Q: A lysine, set among valines and a proline, marks the site on serine acetyltransferase that this nanobody faces.

The target sequence is: MINSIEKLHSYKTEDLKRYGNHKPTFKDLILHNESWYIYQYIKHLRYVEYYRNTKKSKILFLYHFFKYKRLGFKLKITIYPNTVGPGFRIYHVGDFIHVKPTCRIGRNCTILPGVVFGNKYEQADNAPVVVGDNCYLGLGAKIFGSVKIGNNVTIGANSVVTKDIPDNAIVGGIPAKIIRFKGNANKERE

The starting nanobody is: QVQLVETGGGLVQTGGSLRLSCKASGRTFRITYMGWFRQAPGKERDFVAKIERVQDSETYADSVKGRFTISRDNASNMVYLLMNNLKPEDTAVYYCAASTRLRLDNLGEEDFDYWGQGTQVTVSS

Predicted complex (target, then binder):
Amino acid sequence: MINSIEKLHSYKTEDLKRYGNHKPTFKDLILHNESWYIYQYIKHLRYVEYYRNTKKSKILFLYHFFKYKRLGFKLKITIYPNTVGPGFRIYHVGDFIHVKPTCRIGRNCTILPGVVFGNKYEQADNAPVVVGDNCYLGLGAKIFGSVKIGNNVTIGANSVVTKDIPDNAIVGGIPAKIIRFKGNANKERE
Amino acid sequence: QVQLVETGGGLVQTGGSLRLSCKASGRTFRITYMGWFRQAPGKERDFVAKIERVQDSETYADSVKGRFTISRDNASNMVYLLMNNLKPEDTAVYYCAASTRLRLDNLGEEDFDYWGQGTQVTVSS
């Protein structure tokens, strides 16, 4: 939660690291490179979080909120404030991304287009999804809460996750199954 | 299935500092929040501070803002409470607590499922 200027700067610094500490430039804007638009979206999201949580300025909140909403509509990205940790990276646009308000996603996570967080059951209005640090959510993955996903998890393209995933797992399929574990061969940790 | 053990309590003079530690063990995978509560003699247990395990979100009671700092080490399943500028009013038994609920909107005392035994903090004048 970005509730101080120090945290705002820390989140922005960690986000920028995902671009090799190299902001998208005026050249990227002229060429309509997706990296410029994605960077702007996340940047405005961070300011929306800051001004919403601190209540320091309604005018600056509304400014960043409208920018964030316009970019979100253009890019087909909906990420609610206070859901994604620092160092968050989206690679590419072209399919929608939806991160619902009951998501909590750790640091240094990567999401590809088509990733959606949803409900497992028709009547479940609030199906939390908690994702650890350093996770990679592959193209078109669907995560249906309530589930806990550990640290350093890779979710394969077009996978459907309906159950908890332990740390360091690589999963894939419909429904998603553990394919293997990173680093220590095919062991489940816990 | 989660056990919490507090350490670091003791006697300290007014204006002094103390650091409490809490280690979680057992089935810690679904822990989403850890926090500190305190109970002075003859009083109800009061909220002190809580921290999200995933997103470094800290919340403090108004009475301790600016004096107390909560922190965590997820690798070791530890949570800490650094208490600075201690006052006699801070004298209490301090309890570590943990929640395994995935939904954390308006998390109150009743949402913490696991509790430690408590550690005494006494602040003398």

How should I read the comparisons?

A: All structures and binding effects here come from computation, not measurement. Each design is compared with the parent sequence, the best one so far. Replacements are always in the binder, and numbering runs sequentially along each chain, not by an antibody scheme.

Q: The first design changes Glu52 to Leu in CDR2 and Leu102 to Gly in CDR3. Glu52 forms a salt bridge with target Arg104, and Leu102 rests on target Pro128, Val130, Ser146 and Val147. Could this cost the binder some grip?

A: Yes, the predicted grip loosens greatly, and the parent sequence stays. No reliable binding arrangement emerges. Losing either the charge pair or leucine's nonpolar bulk could be responsible.

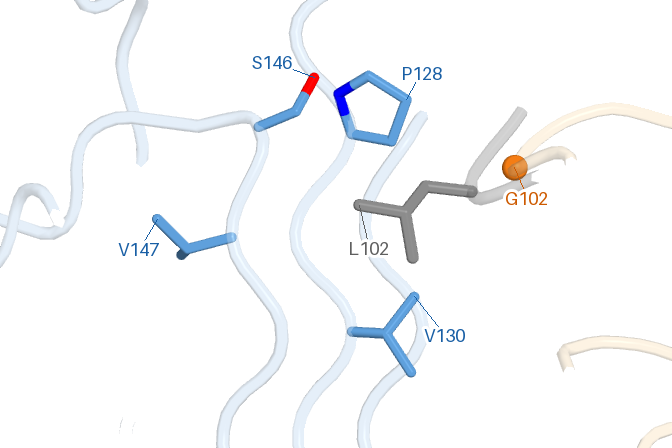
Leu102 to Gly, overlaid on the parent's pose, with the old side chain gray, the new residue orange and target Pro128, Val130, Ser146 and Val147 blue. Here and below, any dashes link polar atoms that lie close in one sampled model; the discussion ignores those that don't recur across predictions.

Q: Binder Val54 lies against target Ile105. What do you predict for complex formation with Val54 to Gln plus Leu102 to Val?

A: It is predicted to be disfavoured, so neither replacement is kept. The binder's placement is uncertain. Glutamine adds polarity at a nonpolar contact and valine shortens the reach of position 102, and either might hurt.

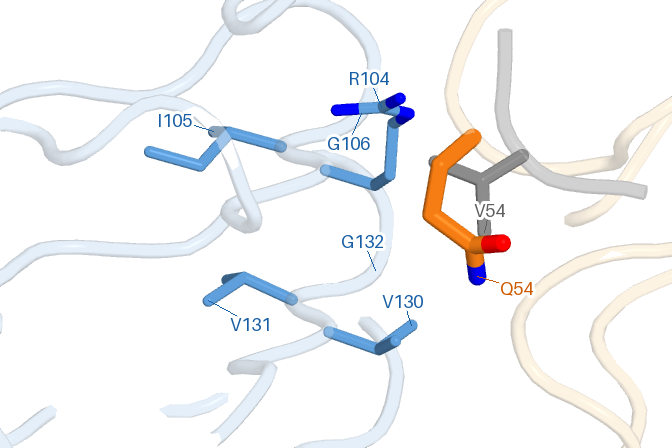
Val54 to Gln, near target Arg104, Ile105 and Val130.

Q: In CDR1, Phe29 nestles against target Lys148, Gly150, Asp164 and Pro166. Is Phe29 to Asp a help, a hindrance or neither?

A: A large predicted hindrance, and it is dropped. There is no dependable pose, but trading a broad ring for a small negative group probably sacrifices packing and may repel target Asp164.

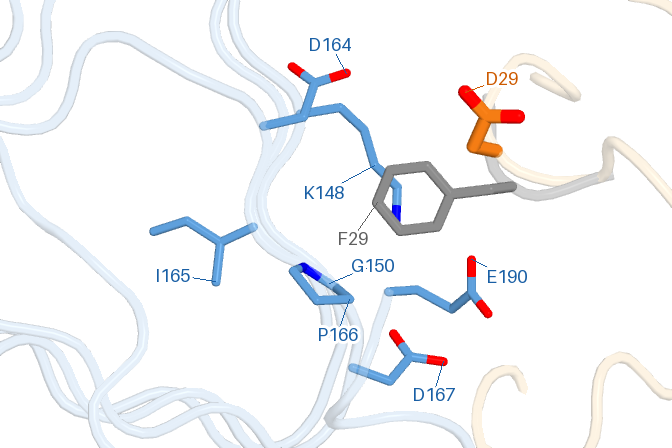
Phe29 to Asp, near target Lys148, Asp164 and Pro166.

Q: Does Phe29 to Ile, at that same patch, bring stronger binding than the parent sequence has?

A: No, predicted binding weakens sharply, and Phe29 stays. Again the pose is unresolved. Isoleucine is nonpolar too, which suggests that a branched chain cannot stand in for the flat ring.

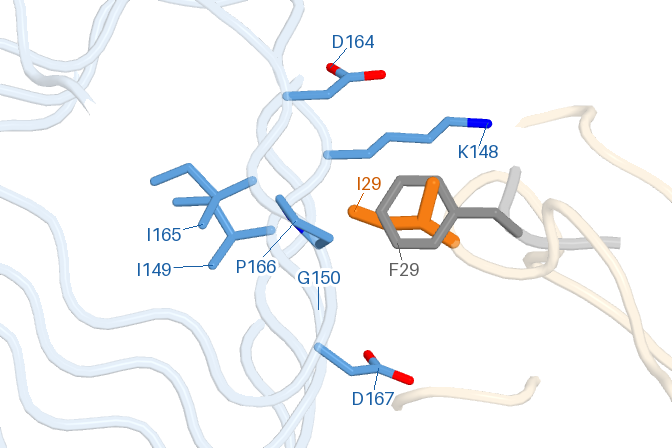
Phe29 to Ile, near target Gly150, Ile165 and Pro166.

Q: The next design pairs Phe29 to Asp with Arg103 to Thr. Arg103, in CDR3, only grazes target Pro128. True or false: this binds less tightly than the parent sequence.

A: True, it is predicted to bind far less tightly and is set aside. No trustworthy complex forms in the model. Asp29 alone does similar damage, so this says little about Thr103.

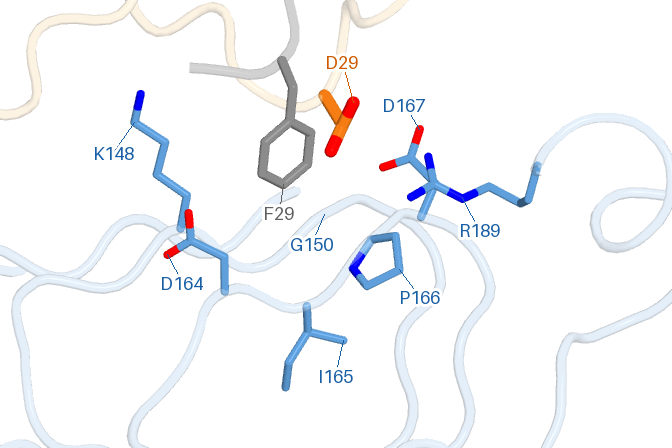
Phe29 to Asp, with target Lys148, Asp164, Pro166 and Arg189.

Q: The binder's Gln55 hydrogen-bonds to the backbone of target Thr83 and Ile105. Could Gln55 to Ser, together with Phe29 to Met, cost some grip?

A: Yes, the modelled grip is much looser, and the parent sequence stands. The new contacts cannot be placed. Methionine lacks the ring, and serine may be too short to reach that backbone, but their effects cannot be separated.

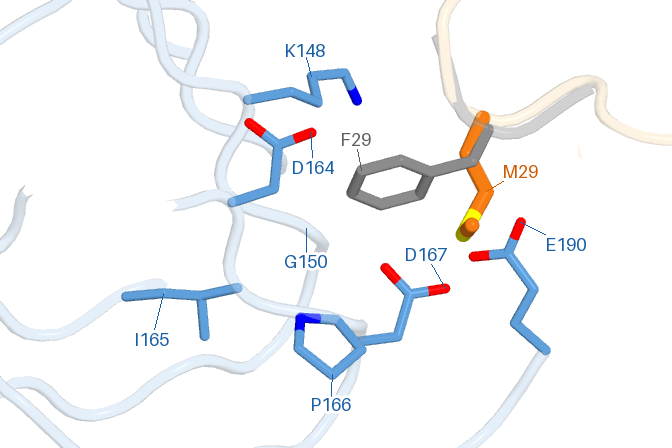
Phe29 to Met, overlaid on the parent's pose, near target Lys148, Asp164 and Pro166.

Q: Back at the binder's Leu102, over target Pro128, Val130, Ser146 and Val147, predict the effect of Leu102 to Glu on complex formation.

A: It is predicted to be about unchanged, so leucine stays. Glu102 still touches target Pro128 and forms a salt bridge with target Lys148. The pose shifts: binder Arg72 pairs with target Asp133 and binder Thr100 makes a backbone hydrogen bond to Lys148, while binder Phe29 leaves that lysine and binder Val54 leaves target Ile105. The polar gains plausibly offset the lost packing.

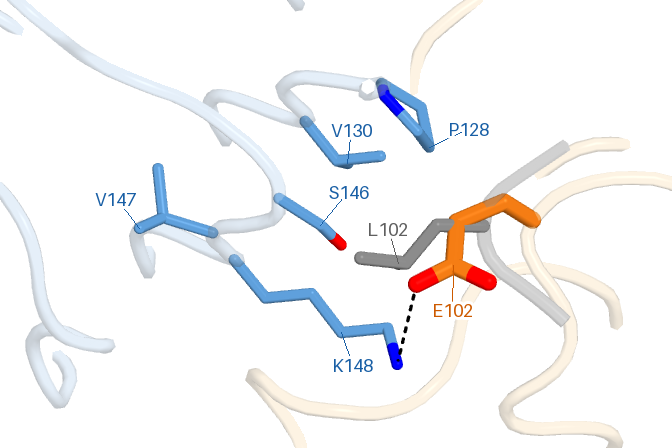
Leu102 to Glu, near target Pro128, Val130 and Lys148.

Q: What is your verdict on Glu58 to Leu with Arg103 to His? Glu58 has a salt bridge to target Lys7, on a helix, while Arg103 just brushes target Pro128.

A: A major hindrance to predicted binding, and both are discarded. The binder finds no convincing position. Losing the salt bridge is a reasonable suspect, though neither replacement is tested alone.

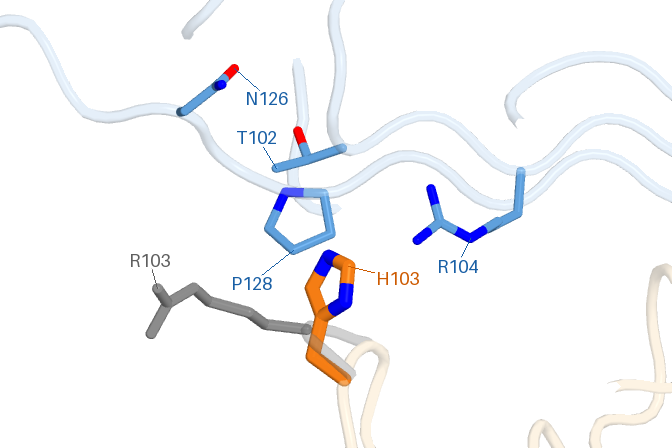
Arg103 to His, near target Thr102, Arg104 and Pro128.

Q: Does Leu102 to Phe, on the patch around target Pro128 and Val130, bring stronger binding?

A: Yes, predicted binding is far stronger, and this becomes the parent sequence. Phe102 keeps leucine's contacts and also reaches target Lys148, probably because the larger ring covers more of this mostly nonpolar surface. Binder Arg30 and Thr100 gain backbone hydrogen bonds to that lysine, and framework Asn74 bonds to target Asp133. Meanwhile binder Phe29 leaves target Lys148 and Gly150, and binder Glu52 loses its bridge to target Arg104, so that bridge seems dispensable here.

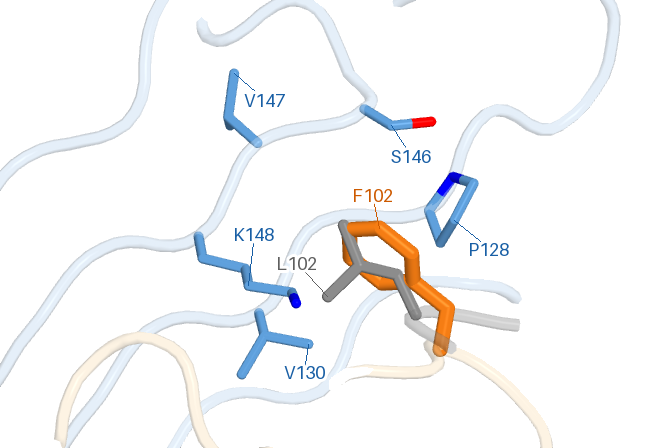
Leu102 to Phe, among target Pro128, Val130, Ser146, Val147 and Lys148.

Q: Binder Phe29 now rests on target Ile165 and Pro166, and binder Thr100 has its backbone bond to target Lys148. True or false: Phe29 to Tyr with Thr100 to Leu binds less tightly than the new parent sequence.

A: False, it is predicted to bind more tightly, and both replacements are carried forward. Each position keeps its contacts, as tyrosine preserves the ring and a backbone bond needs no particular side chain. Elsewhere, binder Arg53 gains a hydrogen bond to the backbone of target Ile149, and binder Asp56 loses a salt bridge to target Arg107. The new bond may contribute, but neither replacement can be credited alone.

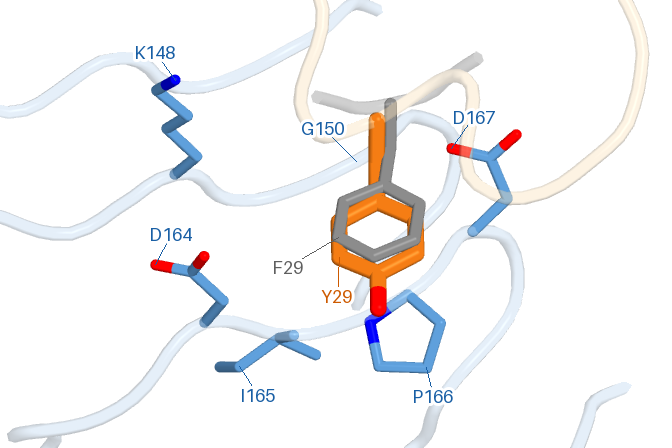
Phe29 to Tyr, beside target Ile165 and Pro166.

Q: Binder Phe102 spans target Pro128, Val130 and Ser146 through Lys148. Could changing Phe102 to Leu cost some grip?

A: Yes, the computed grip loosens, so phenylalanine remains. Leucine touches only target Pro128 and Lys148. Binder Asp56 trades its backbone bond with target Met1 for a salt bridge with target Arg107, and binder Arg72 comes close to that same positive residue. The smaller footprint supports the idea that the ring's coverage matters.

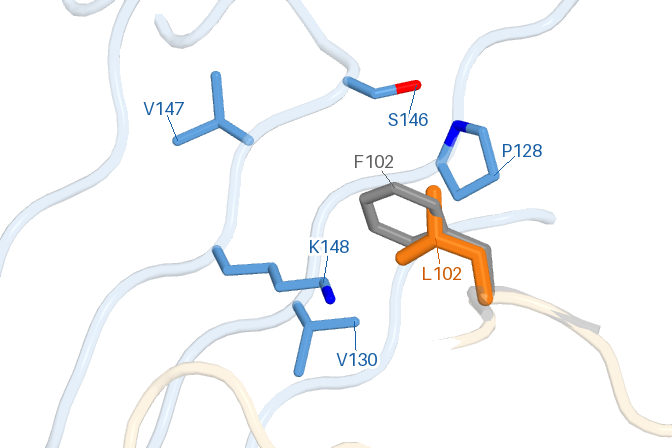
Phe102 to Leu, near target Pro128, Val130 and Lys148.

Q: Binder Val54 now contacts target Arg104 and Val130. Binder Gln55 leans on that arginine too, while bonding to the backbone of target Thr83 and Ile105. What happens to complex formation with Val54 to Pro and Gln55 to Leu?

A: It is predicted to be essentially unaffected, and the parent sequence is retained. Pro54 lies along target Arg104, Ile105 and Gly106. Leu55 touches target Thr83 and Arg104 and bonds backbone to backbone with target Met1, while binder Asn74 gains a bond to target Asn151. Glutamine's hydrogen bonds disappear, as do the links from binder Arg53, Asp56 and Glu58 to target Ile149, Met1 and Lys7, respectively. Gains and losses appear to cancel.

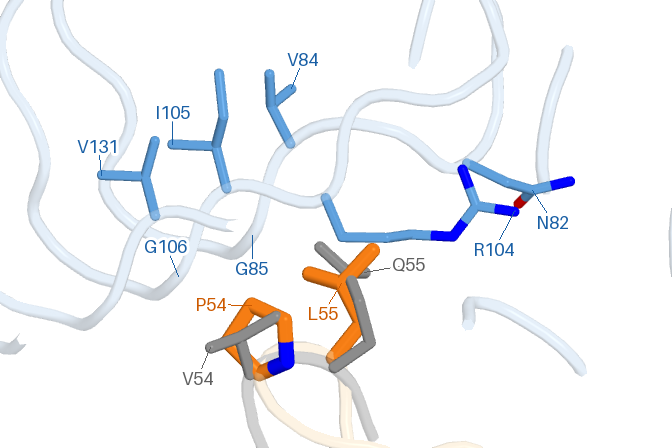
Val54 to Pro and Gln55 to Leu, near target Val84, Arg104, Ile105 and Gly106.

Q: Binder Arg53 hydrogen-bonds to the backbone of target Ile149. Would Arg53 to Tyr help, hinder or do neither?

A: It is expected to hinder binding severely, and arginine stays. Tyr53 makes no lasting contact with the target. Binder Asp56 swaps target Met1 for a salt bridge with target Arg107, and binder Arg72 pairs with target Asp133 but also nears the like charge of Arg107. Arginine's long, flexible side chain probably reaches a backbone carbonyl that the stiff ring cannot.

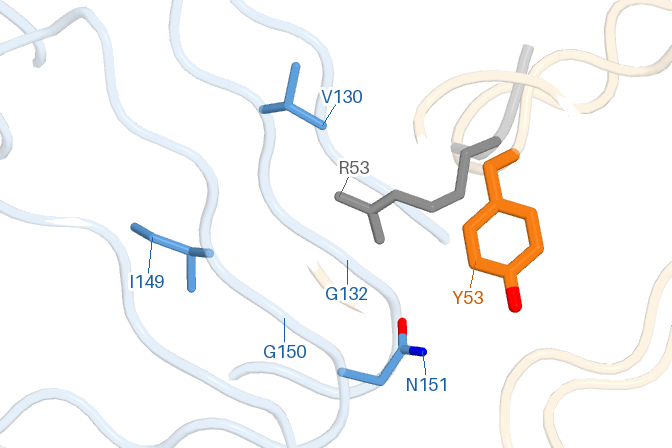
Arg53 to Tyr, near target Ile149, Gly150 and Asn151.

Q: Does Val54 to Pro with Arg103 to Glu strengthen binding? Val54 sits against target Arg104 and Val130, and Arg103 now skims target Thr102.

A: No, predicted binding weakens, and neither is adopted. Pro54 spreads over target Arg104 through Gly106, Val130 and Val131, while Glu103 has no stable partner. Binder Asn74 gains target Asn151, but binder Arg53, Gln55 and Asp56 lose their respective links to target Ile149, Arg104 and Met1. Proline also appears in a design with little net change, so the cost may come from Glu103 or from having proline without Leu55.

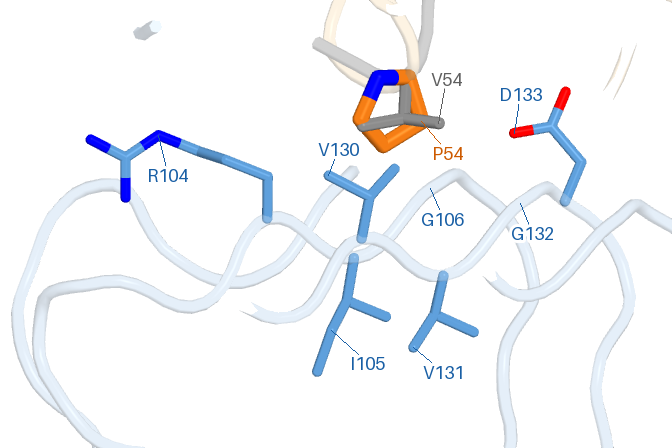
Val54 to Pro, near target Arg104, Ile105, Gly106, Val130 and Val131.

Q: Take Val54 to Phe, at that same spot, with Leu100 to Asp, where leucine's backbone bonds to target Lys148. True or false: this design binds less tightly.

A: True, modelled binding is weaker, and the parent sequence holds. Phe54 meets target Val130 and Gly132 but leaves target Arg104, and Asp100 keeps the backbone bond. Binder Thr32 gains contact with target Val130 and binder Asp56 pairs with target Arg107, but binder Arg53 loses target Ile149. The bulky ring may disturb the neighbouring arginine, though the new charge at position 100 could also matter.

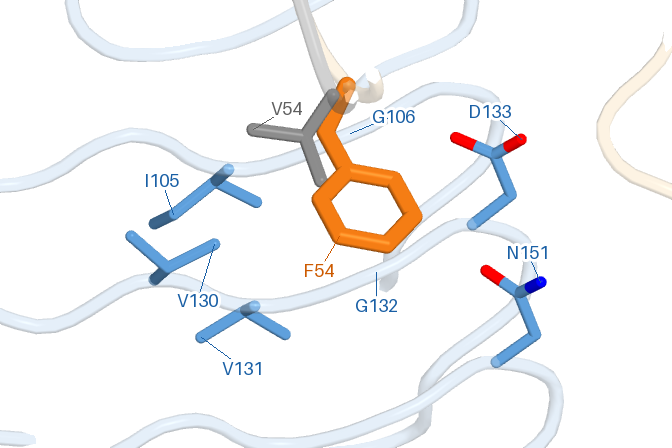
Val54 to Phe, near target Val130 and Gly132.

Q: Which design comes out best overall?

A: The one carrying Phe29 to Tyr, Thr100 to Leu and Leu102 to Phe. It is predicted to bind far better than the start, with a confidently modelled interface.

Its sequence is: QVQLVETGGGLVQTGGSLRLSCKASGRTYRITYMGWFRQAPGKERDFVAKIERVQDSETYADSVKGRFTISRDNASNMVYLLMNNLKPEDTAVYYCAASLRFRLDNLGEEDFDYWGQGTQVTVSS

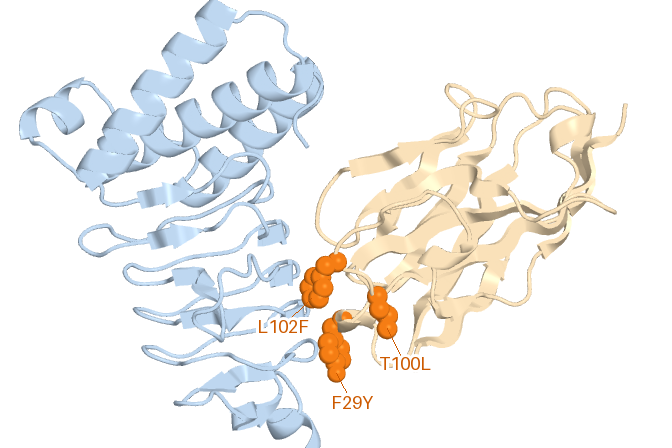
The whole final complex, with the target pale blue, the binder pale orange and the side chains that differ from the start as orange spheres.

Q: So what does this target want from a binder?

A: The predictions favour aromatic rings at binder positions 102 and 29: phenylalanine across target Pro128, Val130 and Ser146 through Lys148, and tyrosine or phenylalanine against target Ile165 and Pro166. Target Lys148 is a hub, touching binder Thr32 and making backbone hydrogen bonds with binder positions 30 and 100.

In CDR2, they favour arginine at 53, reaching the backbone of target Ile149. The best design also has a compact Val54 on target Arg104 and Val130, Gln55 bonding to the target backbone, and Glu58 opposite target Lys7, although proline and leucine together at 54 and 55 do about as well.

The clearest things to avoid are losing the ring at binder position 29 or 102 and putting tyrosine at 53. Glutamine or phenylalanine at 54, leucine at 52 or 58, and acidic residues at 100 or 103 also look unfavourable, but each appears only alongside another replacement, so those cautions are less certain.